# A nanobody against chloroplast translation initiation factor IF-1

The starting design was a 119-residue nanobody that lay with its CDRs and part of its framework against the strands and adjoining loops of chloroplast translation initiation factor IF-1 from Cupressales. All structures and binding outcomes here were computed, and none was measured in an experiment.

Target sequence: MNKKNYIIVEGLVTEAFPNGMFTVHLDNGEDVLTCISGKIRYKSIRILRGDRVKVELTPYDLRKGRIIFRCPPKSINGYDDDADVIF

Starting nanobody: EVQLVESGGGLVQPGRSLTLSCAASGFSSGSSTFGWYRQAPGKQRELVAAIDERRHVSADSVKGRFTISRDNAKNSIYLQMNSLRPEDTALYYCARHEIDPYGEEFEYWGQGTQVTVSS

This is the structural model for those sequences.
Amino acid sequence: MNKKNYIIVEGLVTEAFPNGMFTVHLDNGEDVLTCISGKIRYKSIRILRGDRVKVELTPYDLRKGRIIFRCPPKSINGYDDDADVIF
Amino acid sequence: EVQLVESGGGLVQPGRSLTLSCAASGFSSGSSTFGWYRQAPGKQRELVAAIDERRHVSADSVKGRFTISRDNAKNSIYLQMNSLRPEDTALYYCARHEIDPYGEEFEYWGQGTQVTVSS
Repeated sequence: MNKKNYIIVEGLVTEAFPNGMFTVHLDNGEDVLTCISGKIRYKSIRILRGDRVKVELTPYDLRKGRIIFRCPPKSINGYDDDADVIF
Repeated sequence: EVQLVESGGGLVQPGRSLTLSCAASGFSSGSSTFGWYRQAPGKQRELVAAIDERRHVSADSVKGRFTISRDNAKNSIYLQMNSLRPEDTALYYCARHEIDPYGEEFEYWGQGTQVTVSS
């Protein structure tokens, strides 16, 4: 019913499960259970253990989220959405 | 009666720190989350940090600079803002998000406190 704002956080994928769910260890030390967003699935972006990701959380439940972005490798000076080209 | 009263805003120079406070009263709840939101002129309100009983998070846009905390004994929620930048200039709101036993979502808002970061 009510309009809500999501909060976008970043973390590391630490587990990948056969049912398409992932555990993400957020940079603040919390673990969240996540699924991939439709955009990630539509773009055929593969999410693997060890990937850094951005996750959206609702303010009503901080325990669960959706992966919306796979971050580029951390050894570069920034993140770029266009760098997620799958071959 | 649910009440949220923000304080601690003001004019500060870039690179300085500021702590916002939110005095919260008038509720008993099961599942609830407090959030700090900000809204700059002409922009949509943005959730920058949230805290529940056990977890706190900050938005990636302010990660490393803003930290939300909670003191239940004082019924207060805080936002520590470090390394302030001009783009952090906004009206900052404290909000409480609840889910009642039937699953209905409720939100309560304070009136906001202005933070202006400029040289």

Numbering runs sequentially along each chain, not by an antibody scheme, and residues are the nanobody's unless marked as the target's.

L47 and V57 covered a hydrophobic patch made by target I7, V9, L57 and P59. T33, A50, D52 and R55 gathered around target L62, while H97, I99 and E105 in CDR3 surrounded target Y60. In the framework, D60 made a backbone hydrogen bond with target I8.

## The CDRs against the target's strands and Y60 loop

The first candidate, R55N with S58F, was checked in silico and looked like a large downgrade in binding. R55 had rested against target E30, L62 and R63, whereas S58 only grazed the strand from target I7 to V9. The candidate could not be placed reliably, so neither substitution could be singled out.

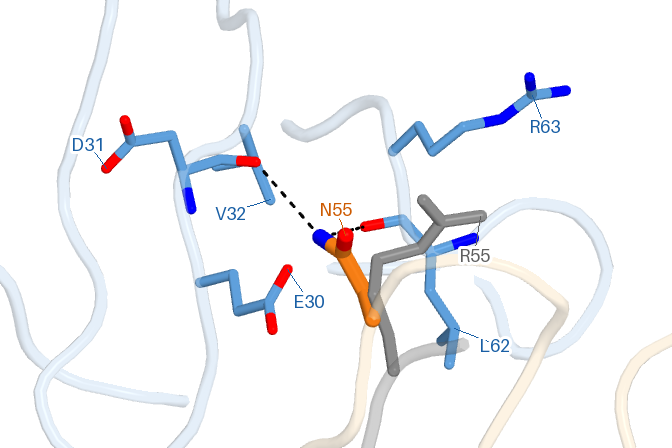
R55N beside target E30, D31, V32, L62 and R63, with the old side chain gray, the new one orange and target residues blue. Each close-up shows one of several predicted models, with close polar atoms joined by dashes; the text follows the consensus of the predictions, so the two can differ.

With T33Y and H97K, predicted binding worsened sharply. T33 had hydrogen-bonded to the backbone of target P59, and H97 to target Y60. No trustworthy pose emerged, though a bulky ring and a flexible charge may have fitted poorly against this loop.

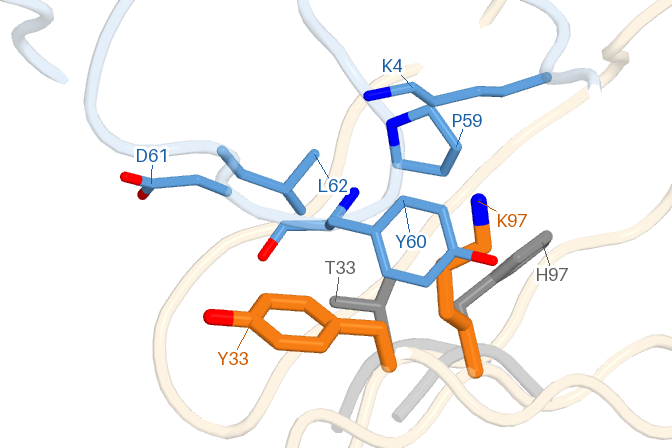
T33Y and H97K, laid onto the earlier design's pose, with target K4, P59, Y60, D61 and L62.

For H56G, H97F and F106I together, predicted binding moved neither up nor down. G56 kept the backbone hydrogen bond to target N28, and position 106 stayed marginal. F97 still touched target P59 and Y60 but could not hydrogen-bond. Elsewhere, Y37 gained a bond to the backbone of target N5, and K63 lost its salt bridge with target D27. The starting design was kept.

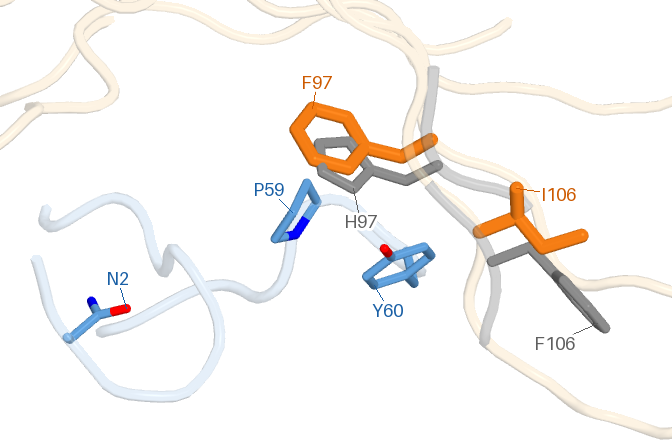
H97F and F106I with target N2, P59 and Y60.

Set against the starting design, the V57T and S58F candidate was predicted to bind far more weakly. V57 had nestled among target I7, V9 and L57, where a threonine hydroxyl could be costly to bury. That remained a guess, since the pose was uncertain and S58F came along.

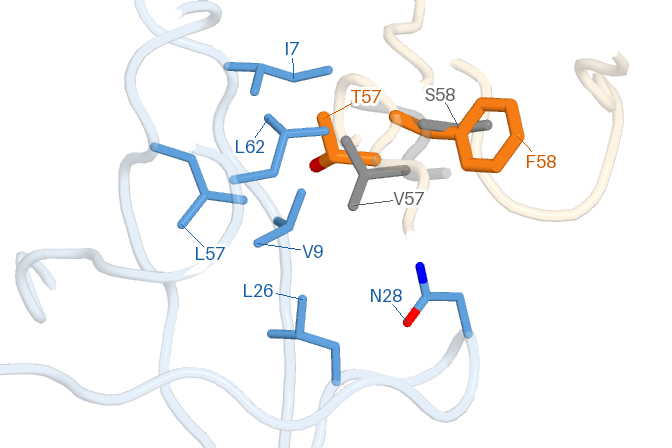
V57T and S58F, laid onto the earlier design's pose, with target I7, V9, L26, N28, L57 and L62.

Modelled next, R55N with E107F looked like a major step down in binding. E107 had hardly reached target N2 and Y60, and again no dependable pose was found. Two poor results with N55 hinted that asparagine was too short to cover target E30, L62 and R63.

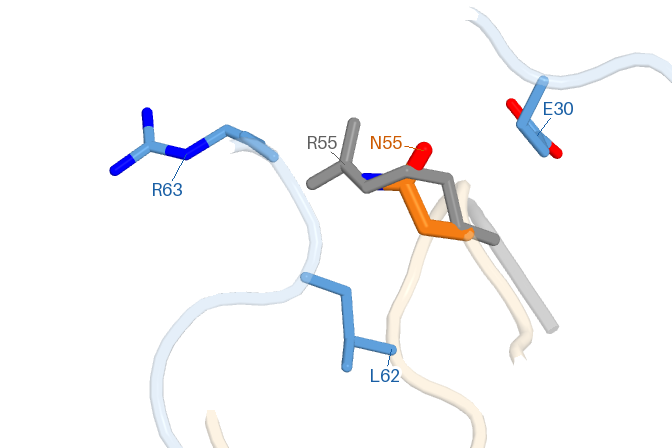
R55N, laid onto the earlier design's pose, with target E30, L62 and R63.

With just H97F and F106I, predicted binding held, and the starting design stayed in place. Position 97 lost its hydrogen bond to target Y60, while the I106 backbone gained one and Y37 bonded to target N5, perhaps an even trade. Leaving out H56G made no evident difference.

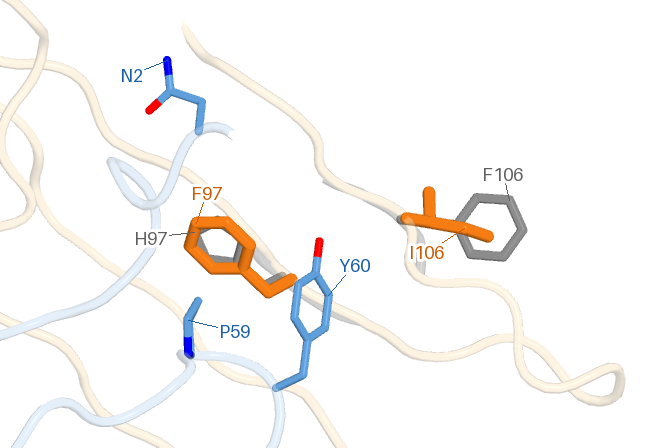
H97F and F106I beside target N2, P59 and Y60.

For S58Y, E105I and E107L, computed binding went steeply downward. E105 had formed a salt bridge with target K4 and leaned on target Y60. Removing two acids near the target's lysine-rich N-terminus may have hurt, but there was no reliable pose to confirm it.

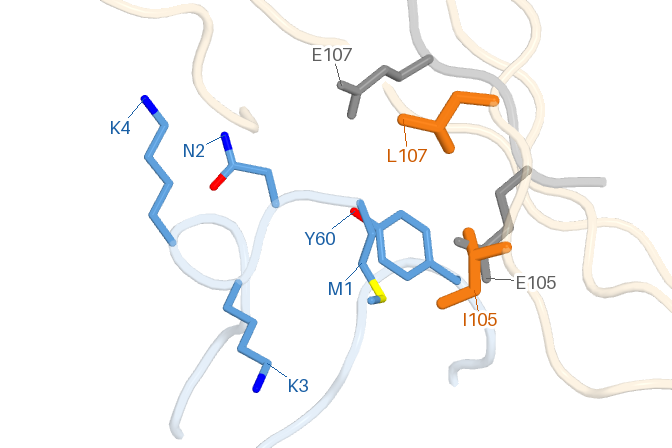
E105I and E107L with target M1, N2, K3, K4 and Y60.

## CDR2 beside target E30 and R63

Compared with the starting design, the R54T and R55M candidate was superior in predicted binding. R54 had only brushed target E30, whereas T54 hydrogen-bonded to target R63. M55 preserved the packing against target E30, L62 and R63. Methionine offers much of arginine's reach without its charge, and shedding positive charge beside a target arginine plausibly helped. This became the best design so far.

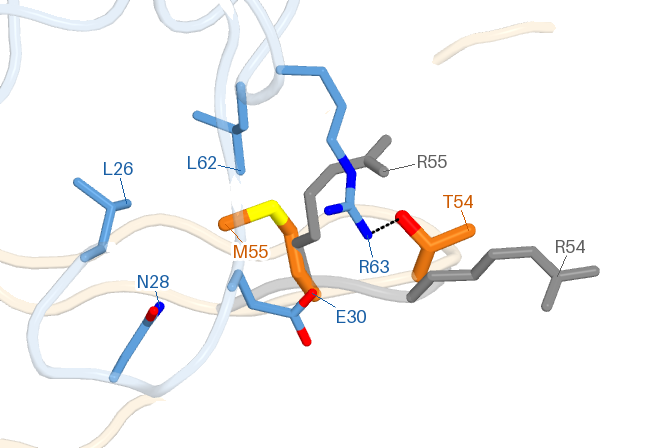
R55M and R54T with target L26, N28, E30, L62 and R63.

## The rim of the interface and CDR3

Checked on that new background, S58Y, I99K and E104N looked like an upgrade in modelled binding. Their own contacts did not explain it: Y58 skimmed target I7 and I8, K99 skimmed target Y60, and N104 had no lasting partner.

The visible change was in the framework. R45 and L47 gained backbone-to-backbone hydrogen bonds with target K4, and E46 settled against it, while A59 and D60 let go of target I7 and I8. All three substitutions were carried forward, with the credit undivided.

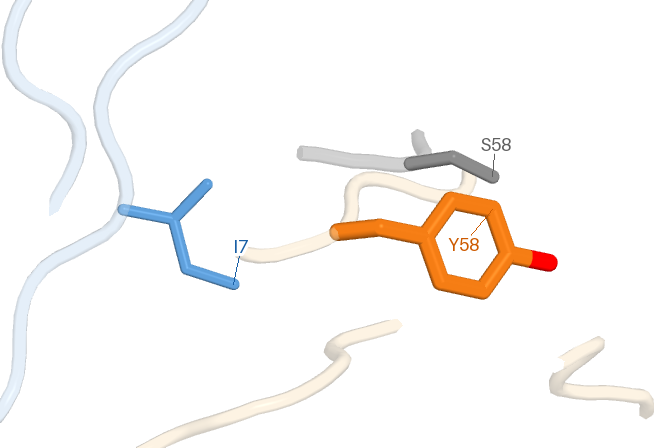
S58Y beside target I7.

When H97F and F106I were added to this design, predicted binding worsened greatly. F97 reached target N5 as well as target P59 and Y60, and the new hold of R45, E46 and L47 on target K4 disappeared. A pair that had been harmless earlier seemed incompatible with this arrangement of the target's N-terminus.

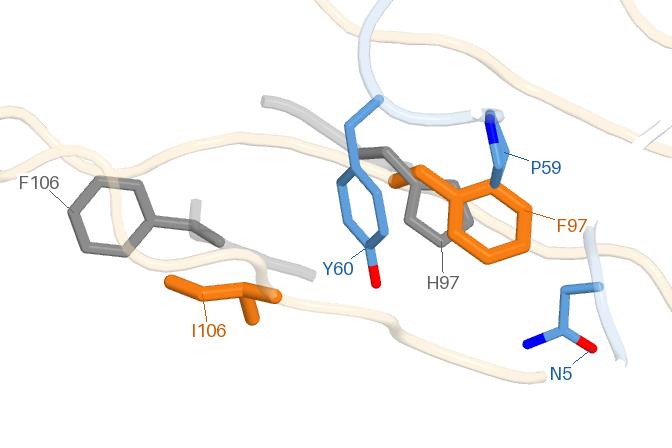
H97F and F106I with target N5, P59 and Y60.

For H56G with F106I, predicted binding moved upward, and both were kept. The contacts offered no clear reason, since G56 lost the backbone hydrogen bond to target N28 and I106 scarcely met target Y60. The result did point to H97F as the likelier problem in the previous candidate.

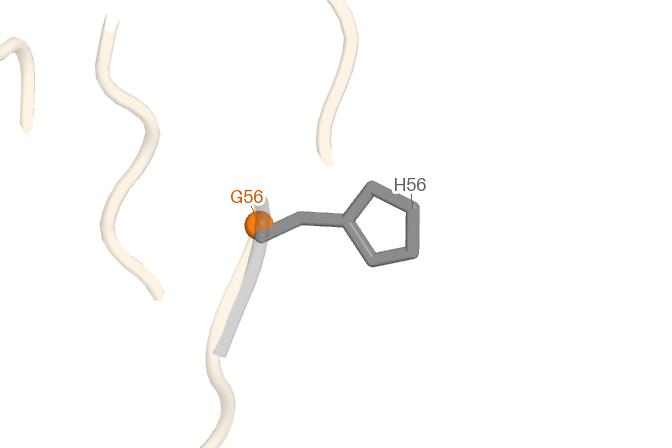
H56G, with no target residue close enough to be drawn.

## CDR2 from target I7 to R63

Against the updated best design so far, the T54V and Y58D candidate was far inferior in computed binding. Valine has threonine's shape but no hydroxyl, and the hydrogen bond to target R63 went. D58 made only glancing contacts, yet A59 and D60 returned to target I7 and I8 as Q44 and R45 released the target's N-terminus. Either loss could have mattered.

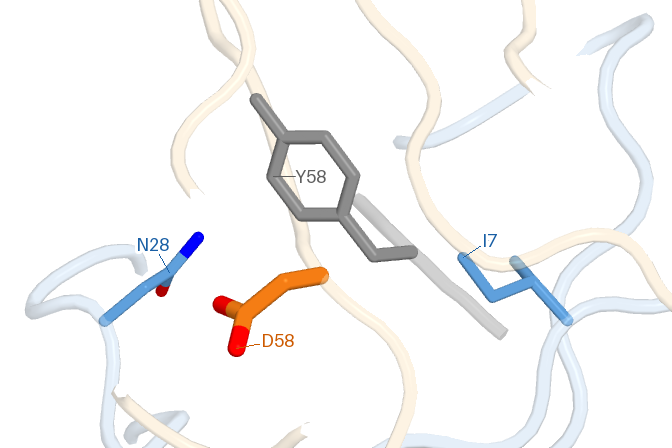
Y58D with target I7 and N28.

In silico, T54V with M55R looked like a large downgrade in binding. R55 gained a salt bridge to target E30 and a hydrogen bond to the backbone of target L62. However, target R63 lost both its hydrogen bond from T54 and its salt bridge with D52, suggesting that satisfying this arginine mattered more than the new contacts.

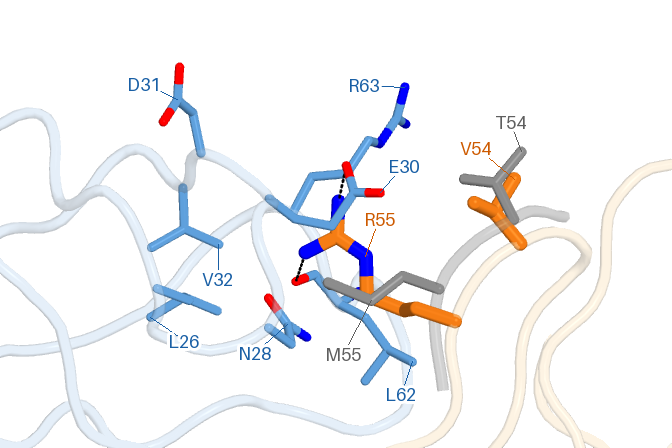
M55R and T54V with target L26, N28, E30, D31, V32, L62 and R63.

## Around target P59, Y60 and L62

With T33V and E105V, predicted binding held steady, and neither was adopted. V33 still lay against target P59 and L62, and V105 against target Y60. The hydrogen bonds from position 33 to target P59 and from H97 to target Y60 both vanished, so packing seemed to count for more here.

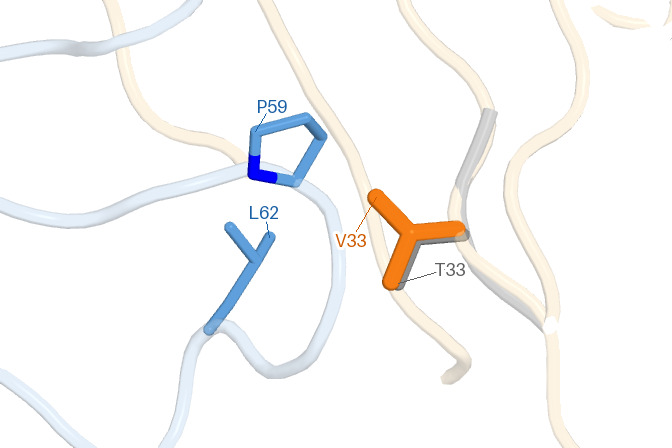
T33V with target P59 and L62.

For H97F with I106L, the predicted direction of binding was downward. F97 kept its packing on target P59 and Y60 without the hydrogen bond, and L106 remained peripheral. Because that bond had just been lost at no apparent cost, the contacts did not fully explain the decline.

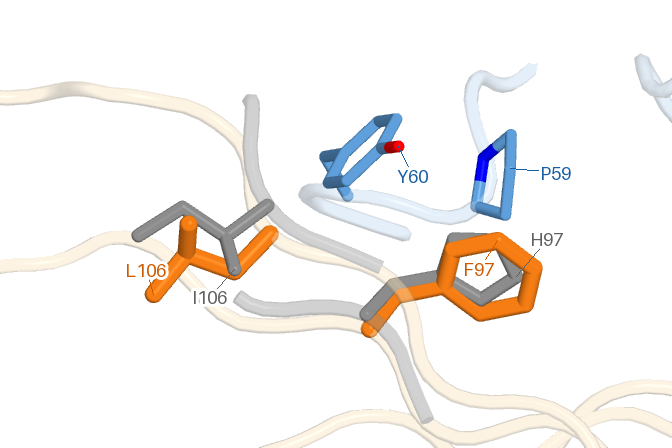
H97F and I106L with target P59 and Y60.

Set beside the best design so far, the Y58T and E107D candidate was predicted to bind much more poorly. E107 had bridged to target K3 while hydrogen-bonding to target Y60; the shorter aspartate kept the hydrogen bond but lost the salt bridge. T58 made little contact, but R45 parted from target K4 and D52 from target R63. As with Y58D, A59 returned to target I7, hinting that Y58 helped set the framework's position.

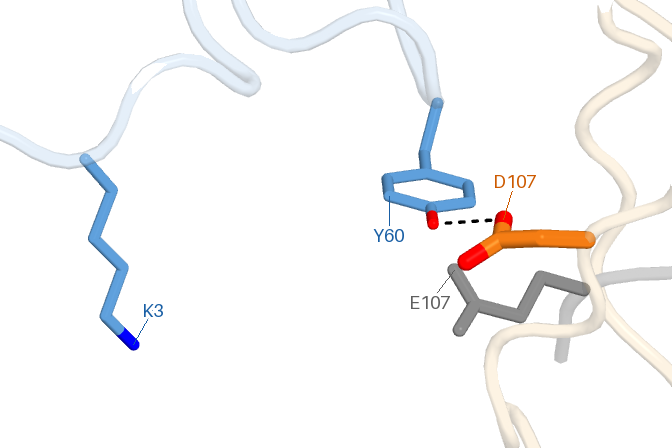
E107D with target K3 and Y60.

Modelled together, D52Q, V57F and H97F looked like a severe downgrade in binding. Q52 exchanged the salt bridge with target R63 for a hydrogen bond to the backbone of target L62. The larger F57 left target I7 and reached target L26, N28 and L57, while F97 again met target N5. The pose shifted and Q44 and R45 lost the target's N-terminus, possibly because of the added bulk.

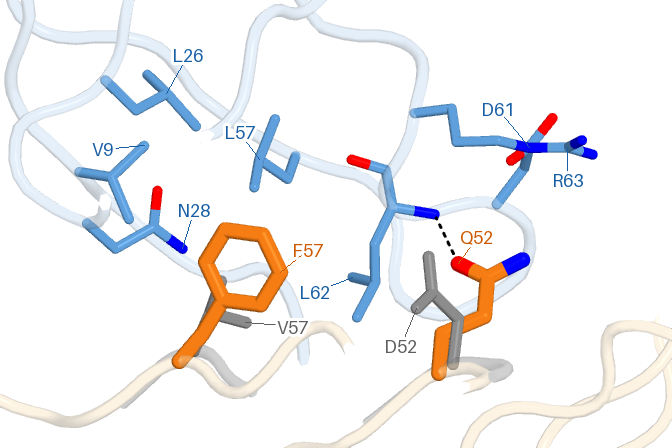
V57F and D52Q with target V9, L26, N28, L57, D61, L62 and R63.

## The whole interface

The best design overall carried R54T, R55M, H56G, S58Y, I99K, E104N and F106I. It had a confidently modelled interface and was predicted to bind far better than the start.

Final nanobody: EVQLVESGGGLVQPGRSLTLSCAASGFSSGSSTFGWYRQAPGKQRELVAAIDETMGVYADSVKGRFTISRDNAKNSIYLQMNSLRPEDTALYYCARHEKDPYGNEIEYWGQGTQVTVSS

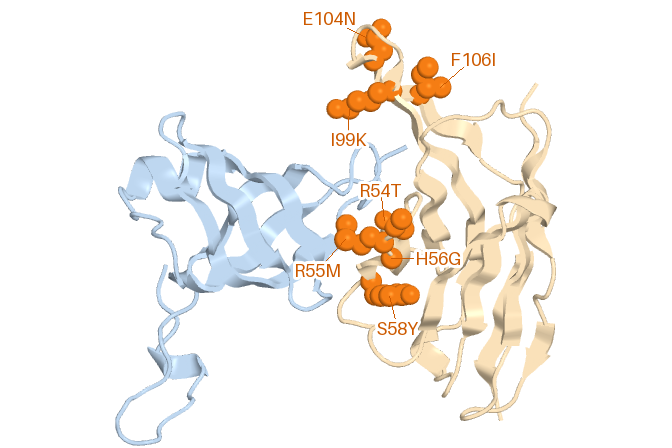
The final complex, with the target pale blue, the nanobody pale orange and side chains that differ from the start as orange spheres.

The predictions favored a core of modest side chains, with T33, L47, A50 and V57 covering target I7, V9, P59 and L62. Valine was tolerated at 33. Around target R63 they favored an acid at 52, a small hydrogen-bonding residue at 54 and a long, neutral side chain at 55. Target Y60 was best served by histidine at 97, with packing from 99 and 105. The target's K3 and K4 were held by framework residues 44 to 47, W109 and a glutamate at 107, an arrangement that accompanied tyrosine at 58.

They disfavored candidates with aromatic bulk at 33 or 57, threonine at 57, valine at 54, asparagine at 55 or a replacement for E107. Phenylalanine at 97 joined that group once the framework had engaged target K4. Since every candidate combined substitutions, these preferences remain inferences, but the predictions broadly favored a binder that held target R63 and the target's N-terminus at the same time.